Engineer: The target is a cyanovirin-N domain-containing protein from Apiospora: MTRINFFALLCFFFSVLVSADHQNYCKDLVLVPSSKSSDRIFLTAQCLGMYGNTTTFQCSYLDLNACYALGATDKKYHPQRRGNGMDYDHVWACRLTYSSNDHKKKLKASDMECTKPGELGGTYTADFSNVIGADIGFLTCFGRAGFLCPEPGEHSPY

The starting design is a 92-residue minibinder: LISEAEFVERLFGRLLTYYIDSDDDDDDGDEDVRRYKATVKKYVKAFIAPGVSDDVKAAVRRFLRLLEDPEIKARVSPKRLRSIKRLARKLL

Here is the predicted structure of the unmutated complex.
């Protein structure tokens, strides 16, 4: 047997997946279409980043192509790592939807729908529950973390 | 609440996940890898400035030992392993 420590590998995977499943505190959710490509849309949020003796909210961008594949037949975005679901027929109009009367755009209460024009047009929905999470102040899905938001005055790379 | 040591392990663990998921052997060939690596560099600088705690150093040593696992070496190019080791060692 090689030095494969399957306990360490399991702990690594469980740590990442467990964080995603617990829906850490995030606020100020905004959908941001890419300024560089019509094929990408980002979820941004301020998520609680806790380390050392400080408690701060950290801004991060998560590419939703990392999280969903497009289900054209049932008009749903299906959870799939690197599913590239926003790449199909260009994302036209997406908005956050809320499962409760909570108007603070919290991750726990938020989902998404996108409306596409054309022959195969209609409203496509994505369920954020158990897919979009947060870990160490980053939005996550399937173990993939988002990027830090641009600094004030920094040219957006997205 | 998580400790600084746990934060560092998760930060580097996620960079490793980006490397495993990437088919490109070039350190800067994948834009998403490049962006997350820049995030890691920013945090490394932030940890160095006040001085690196013994707990963080211990976490870095655990991460460096993980990188010697044959399953990790099979999934990540030697070039990328050198890159992530170099970043992690800045905290020692």
């Amino acid at each position: 047997m090689t030095r494969i420590n399957f306990f360490a590998l399991l702990c690594f995977f469980f740590s990442v997946l467990v964080s995603a499943d617990h829906q850490n505190y995030c606020k100020d959710l905004v959908l941001v279409p890419s300024s560089k490509s019509s094929d990408r849309i980002f979820l941004t949020a301020q998520c609680l980043g806790m380390y050392g003796n400080t408690t701060t909210f950290q801004c991060s961008y998560l590419d939703l192509n990392a999280c969903y594949a497009l289900g054209a037949t049932d008009k749903k975005y299906h959870p799939q790592r690197r599913g590239n679901g926003m790449d199909y027929d260009h994302v036209w109009a997406c908005r956050l939807t809320y499962s409760s009367n909570d108007h603070k755009k919290k991750l726990k209460a938020s989902d998404m729908e996108c409306t596409k024009p054309g022959e195969l047009g209609g409203t496509y929905t994505a369920d954020f529950s158990n897919v979009i999470g947060a870990d160490i102040g980053f939005l996550t899905c399937f173990g993939r973390a988002g990027f830090l938001c641009p600094e004030p005055g920094e040219h957006s790379p997205y | 609440l998580i400790s600084e040591a746990e934060f560092v392990e998760r930060l580097f663990g996620r960079l490793l996940t980006y490397y495993i998921d990437s088919d490109d052997d070039d350190d800067d060939g994948d834009e998403d890898v490049r962006r997350y690596k820049a995030t890691v560099k920013k945090y490394v600088k932030a940890f160095i400035a006040p001085g690196v705690s013994d707990d963080v150093k211990a976490a870095v040593r655990r991460f460096l030992r993980l990188l010697e696992d044959p399953e990790i070496k099979a999934r990540v190019s030697p070039k990328r392993l050198r890159s992530i080791k170099r970043l992690a060692r800045k905290l020692l």

Where do they meet?

Analyst: Binder helices 1 and 2 cover a hydrophobic stretch formed by target Y51, I136, F138 and F147, bordered by the charged R40, R81, D135, R144 and E151. Every structure and binding outcome here is computed, not measured.

Engineer: Each variant is compared with the incumbent, the best design so far. Up, down or flat: how does R10K, in helix 1, affect binding?

Analyst: Flat, by prediction. Lysine keeps arginine's salt bridge to target D135 and its packing against I136, so either positive side chain seems to serve. The starting design stays.

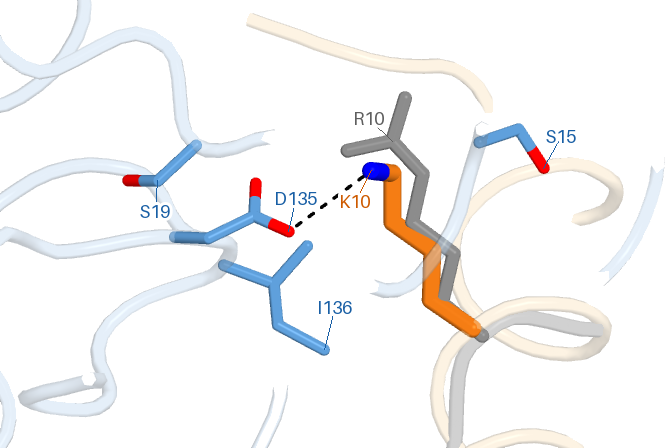
R10K near target D135 and I136, with the old side chain gray, the new one orange and target residues blue. Throughout, dashed lines are the polar contacts of just the one model drawn; the description keeps to bonds found in a majority of the models.

Engineer: What does I2S, in the opening loop, do to the interaction?

Analyst: It is predicted to loosen it. Isoleucine rests against target I136, whereas the serine variant cannot be placed reliably. A small polar group probably gives up useful hydrophobic cover, and I2 is retained.

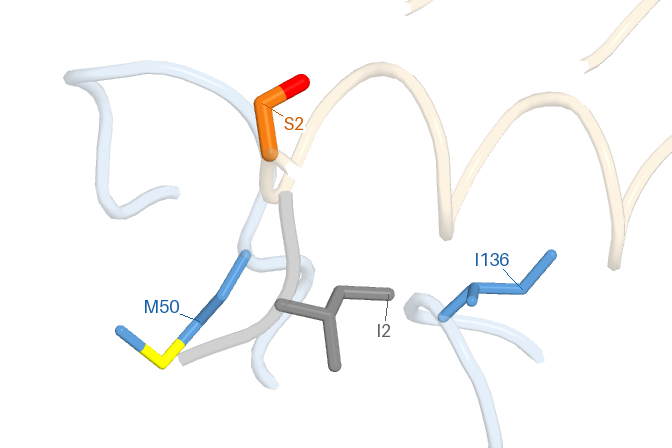
I2S laid onto the earlier design's pose, beside target M50 and I136.

Engineer: Predict the consequence of E71Y, in helix 4, for target engagement.

Analyst: Probably far weaker engagement. The glutamate has no steady target contact in the incumbent, yet tyrosine leaves the binding pose uncertain. The contacts do not explain this, and the substitution is dropped.

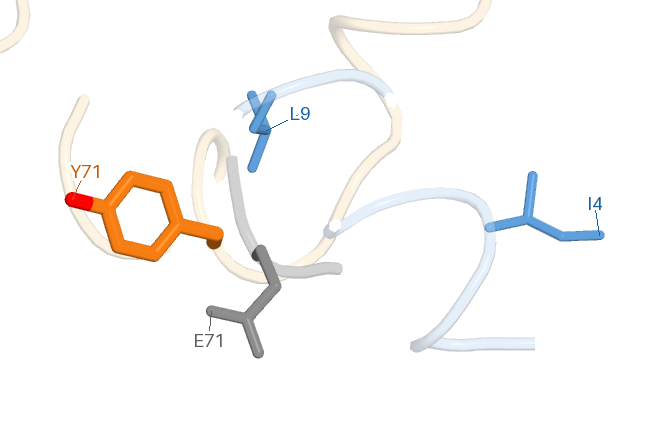
E71Y with target I4 and L9.

Engineer: Could K42R, in helix 2, cost the binder some grip?

Analyst: No, the modelled grip stays about as before. Arginine preserves the salt bridge to target E151 and adds packing on L148, while binder F7 loses target Y51. The incumbent stands.

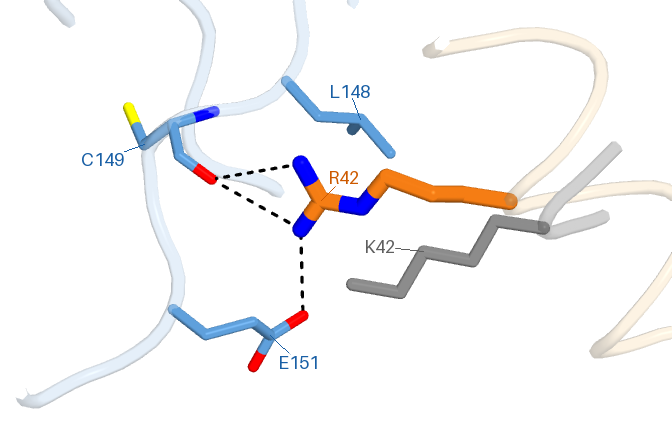
K42R beside target L148 and E151.

Engineer: Is binding up, down or flat with R65E, in helix 3?

Analyst: Computed binding is flat. Neither side chain steadily touches the target, which probably makes the charge reversal tolerable. Binder I2 slips off target I136, and R65 stays.

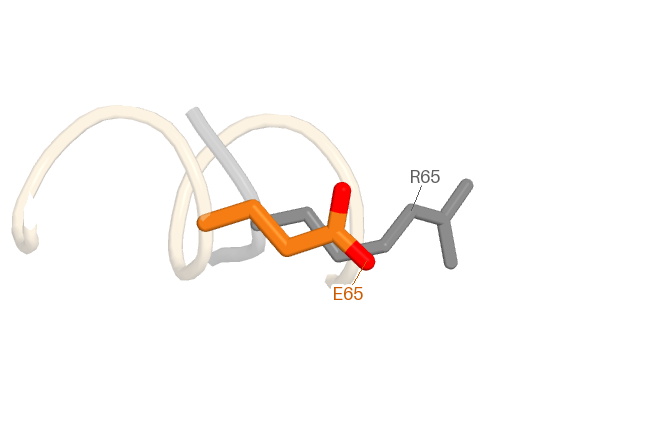
R65E, with no target residue close enough to draw.

Engineer: Say what T17N, in helix 1, does to the interaction.

Analyst: Nothing notable; the predicted interaction holds. Threonine only grazes target G143 and asparagine finds no lasting partner, so there seems little to lose. The incumbent is unchanged.

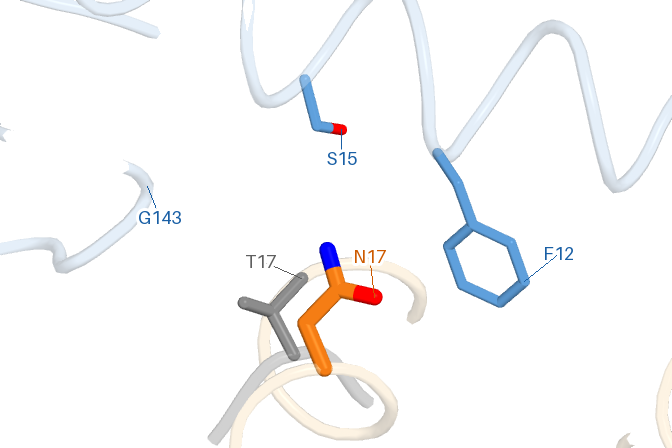
T17N near target F12, S15 and G143.

Engineer: What should R14I, in helix 1, mean for engagement?

Analyst: Probably stronger engagement. Arginine packs on target D135 and A145, forms a salt bridge with D135 and hydrogen-bonds to the G143 backbone. Isoleucine gives up those polar links and lies against I136 and A145, suggesting that hydrophobic packing matters more here than charge. Binder D21 also gains packing on target R82, while binder I2 leaves target I136. This variant becomes the incumbent.

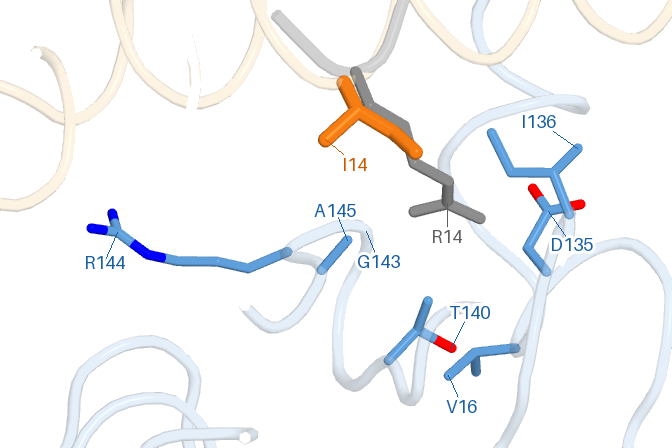
R14I among target D135, I136, G143 and A145.

Engineer: Could D32E, in helix 2, weaken the hold?

Analyst: Yes, the predicted hold loosens sharply. Aspartate pairs with both target R40 and R144 and packs on F147, despite the like charge of D63 nearby. Glutamate yields no dependable pose. Its extra methylene may push the carboxylate out of a closely fitted arrangement, so D32 remains.

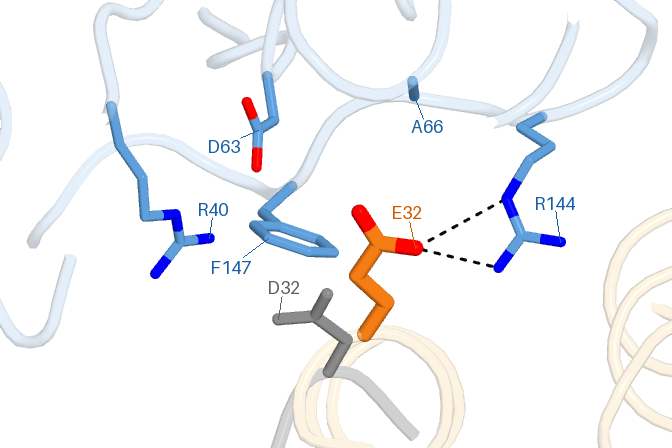
D32E among target R40, D63, R144 and F147.

Engineer: Up, down or flat for I2V?

Analyst: Flat, as modelled. In this incumbent, I2 packs on target Y51 and makes backbone hydrogen bonds with M50 and G52; valine merely brushes M50 and I136. Target Y51 trades binder E4 and F7 for Y43 and A46, which may compensate. Valine, unlike serine, also keeps the position hydrophobic. It is not adopted.

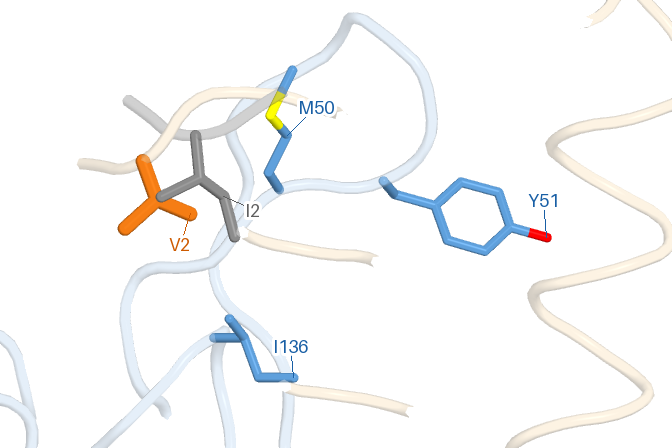
I2V near target M50, Y51 and I136.

Engineer: What does E4P/R35I, spanning helices 1 and 2, do to the interaction?

Analyst: It tightens the predicted interaction, and the pose shifts. Position 4 moves from target Y51 to M50. Isoleucine 35 keeps arginine's packing on target F147 and Y158 but loses P157, including a backbone hydrogen bond. Binder Y43 and A46 take up target Y51 as binder F7 leaves it.

Proline can suit a helix start, and isoleucine suits aromatic neighbors, but neither substitution can be credited alone. Both enter the incumbent.

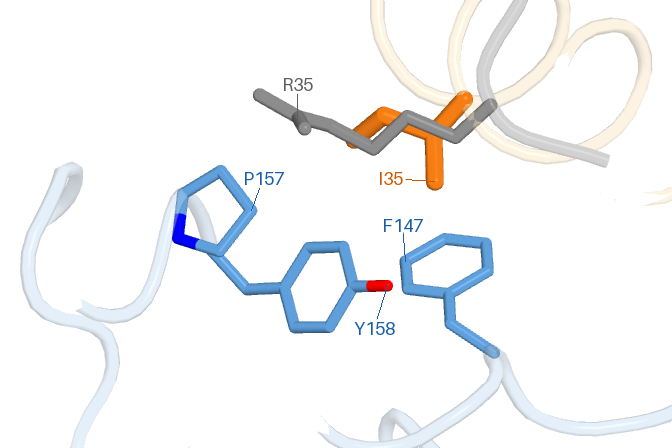
R35I beside target F147, P157 and Y158.

Engineer: Predict how R10M affects engagement.

Analyst: Probably much weaker engagement. Arginine pairs with target D135 and leans on I136; with methionine, no convincing arrangement emerges. Methionine offers length without charge, so, given that lysine is tolerated, the salt bridge looks important. R10 stays.

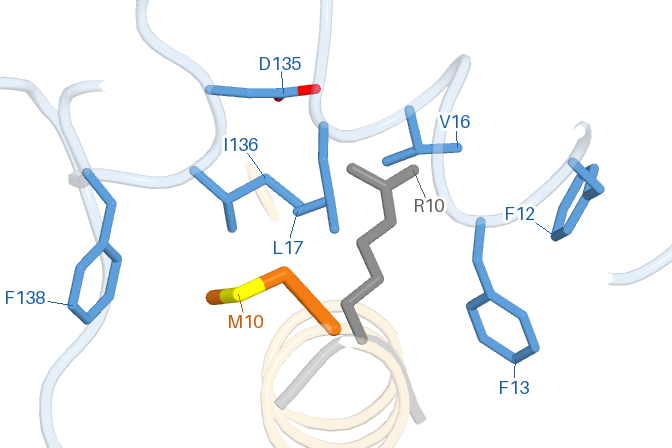
R10M near target D135, I136 and F138.

Engineer: Could L11G, in helix 1, cost some grip?

Analyst: Yes, a great deal of the predicted grip. Leucine packs against target I136, and the glycine variant has no well-defined placement. Glycine both removes the side chain and tends to destabilize helices, and either could contribute. Leucine is kept.

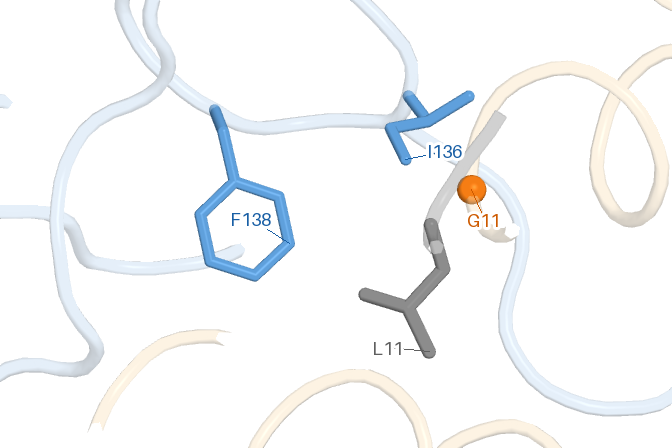
L11G beside target I136 and F138.

Engineer: Does I14Y send binding up, down or flat?

Analyst: Up, by a large predicted margin. Tyrosine keeps isoleucine's contacts with target I136 and A145, extends across D135, T140, G143 and R144, and hydrogen-bonds to D135. It appears to combine the hydrophobic packing of isoleucine with the polar reach of arginine. Binder L11 and Y36 gain target F138 and A145 respectively, although binder D21 loses its salt bridge to target R144. This is the new incumbent.

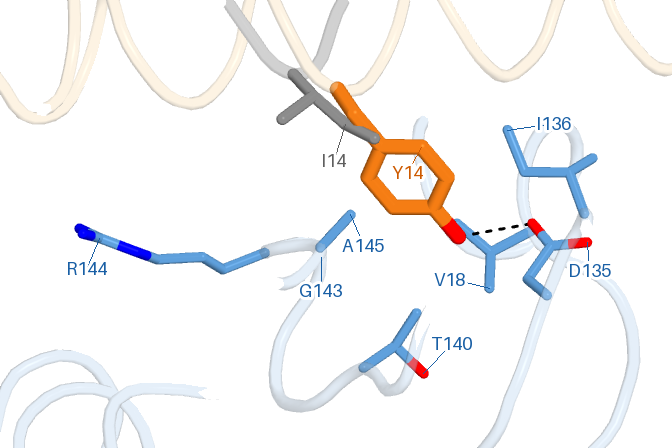
I14Y among target D135, I136, T140, G143, R144 and A145.

Engineer: Say what P4A/Y43H, in helices 1 and 2, does to the interaction.

Analyst: Little; the computed interaction holds. Alanine only skims target M50 and N53, where proline packs on M50. Histidine reproduces tyrosine's packing on target Y51 and hydrogen bond to Q58, as a polar ring plausibly can. Binder D21 gains salt bridges to target R82 and R144, and binder K42 reaches target Y51. Neither substitution is carried forward.

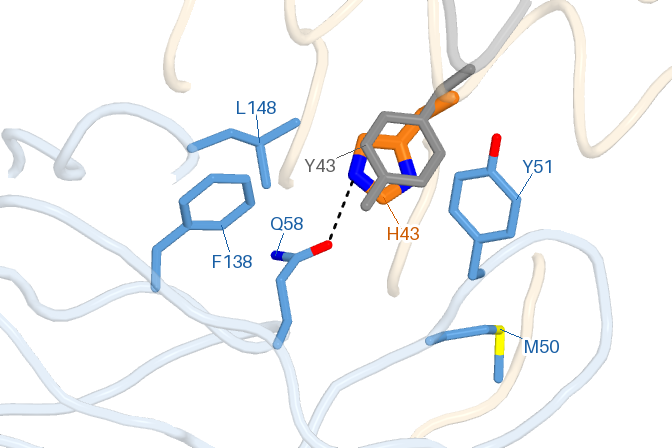
Y43H near target Y51, Q58 and F138.

Engineer: What is the consequence of Y43K for engagement?

Analyst: Probably no real change. Lysine loses the packing on target Y51 but still hydrogen-bonds to Q58, so a ring seems dispensable. Binder D21 regains its salt bridge to target R144, while binder L11 loses target F138. The incumbent keeps Y43.

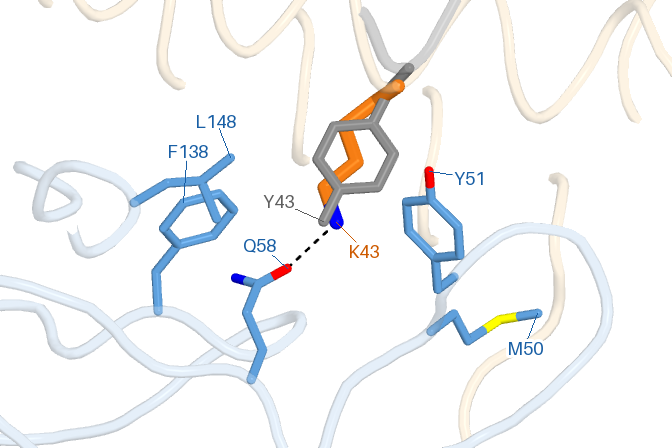
Y43K near target Y51, Q58 and F138.

Engineer: Could F7T/L11F, both in helix 1, loosen the grip?

Analyst: No, the expected grip is about the same. Threonine retains phenylalanine's contacts with target M50 and I136. Phenylalanine 11 only grazes target I136, whereas leucine packs on I136 and F138. New contacts from binder D21 and K42 may offset this. It also hints that glycine's problem at 11 goes beyond lost target contact. The incumbent stands.

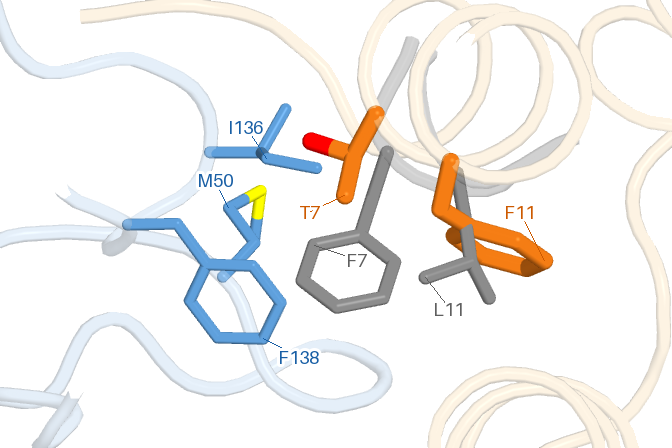
F7T/L11F beside target M50, I136 and F138.

Engineer: Which design is best overall?

Analyst: The one carrying E4P/R14Y/R35I, predicted to bind far better than the start, with a confidently modelled interface: LISPAEFVERLFGYLLTYYIDSDDDDDDGDEDVRIYKATVKKYVKAFIAPGVSDDVKAAVRRFLRLLEDPEIKARVSPKRLRSIKRLARKLL

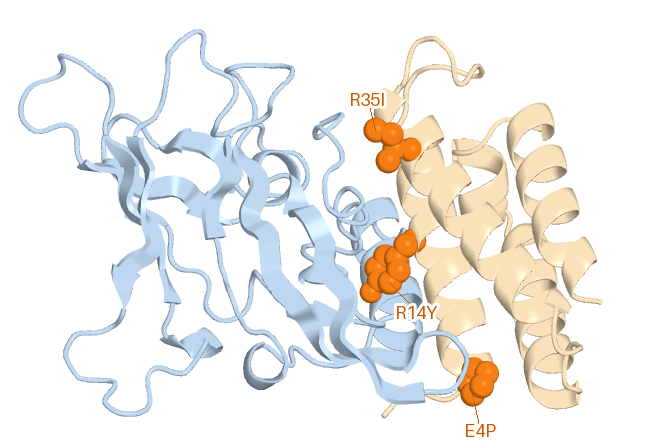
The final complex, with the target pale blue, the binder pale orange and side chains that differ from the start as orange spheres.

Engineer: What does this target want from a binder?

Analyst: The predictions favor tyrosine at binder position 14, covering target I136 and A145 while hydrogen-bonding to D135. They also favor a positive side chain at 10 for target D135, and aspartate at 32 for target R40 and R144.

Around these anchors, they favor hydrophobic residues at binder positions 2 and 11, and P4 together with I35, facing target M50 and the F147/Y158 pair respectively. Lysine or arginine at 42 pairs with target E151, and tyrosine, histidine or lysine at 43 reaches target Q58. The untested binder Y18 and D21 add links to target R144 and R81.

The predictions argue against serine at binder position 2, methionine at 10, glycine at 11, glutamate at 32 and tyrosine at 71.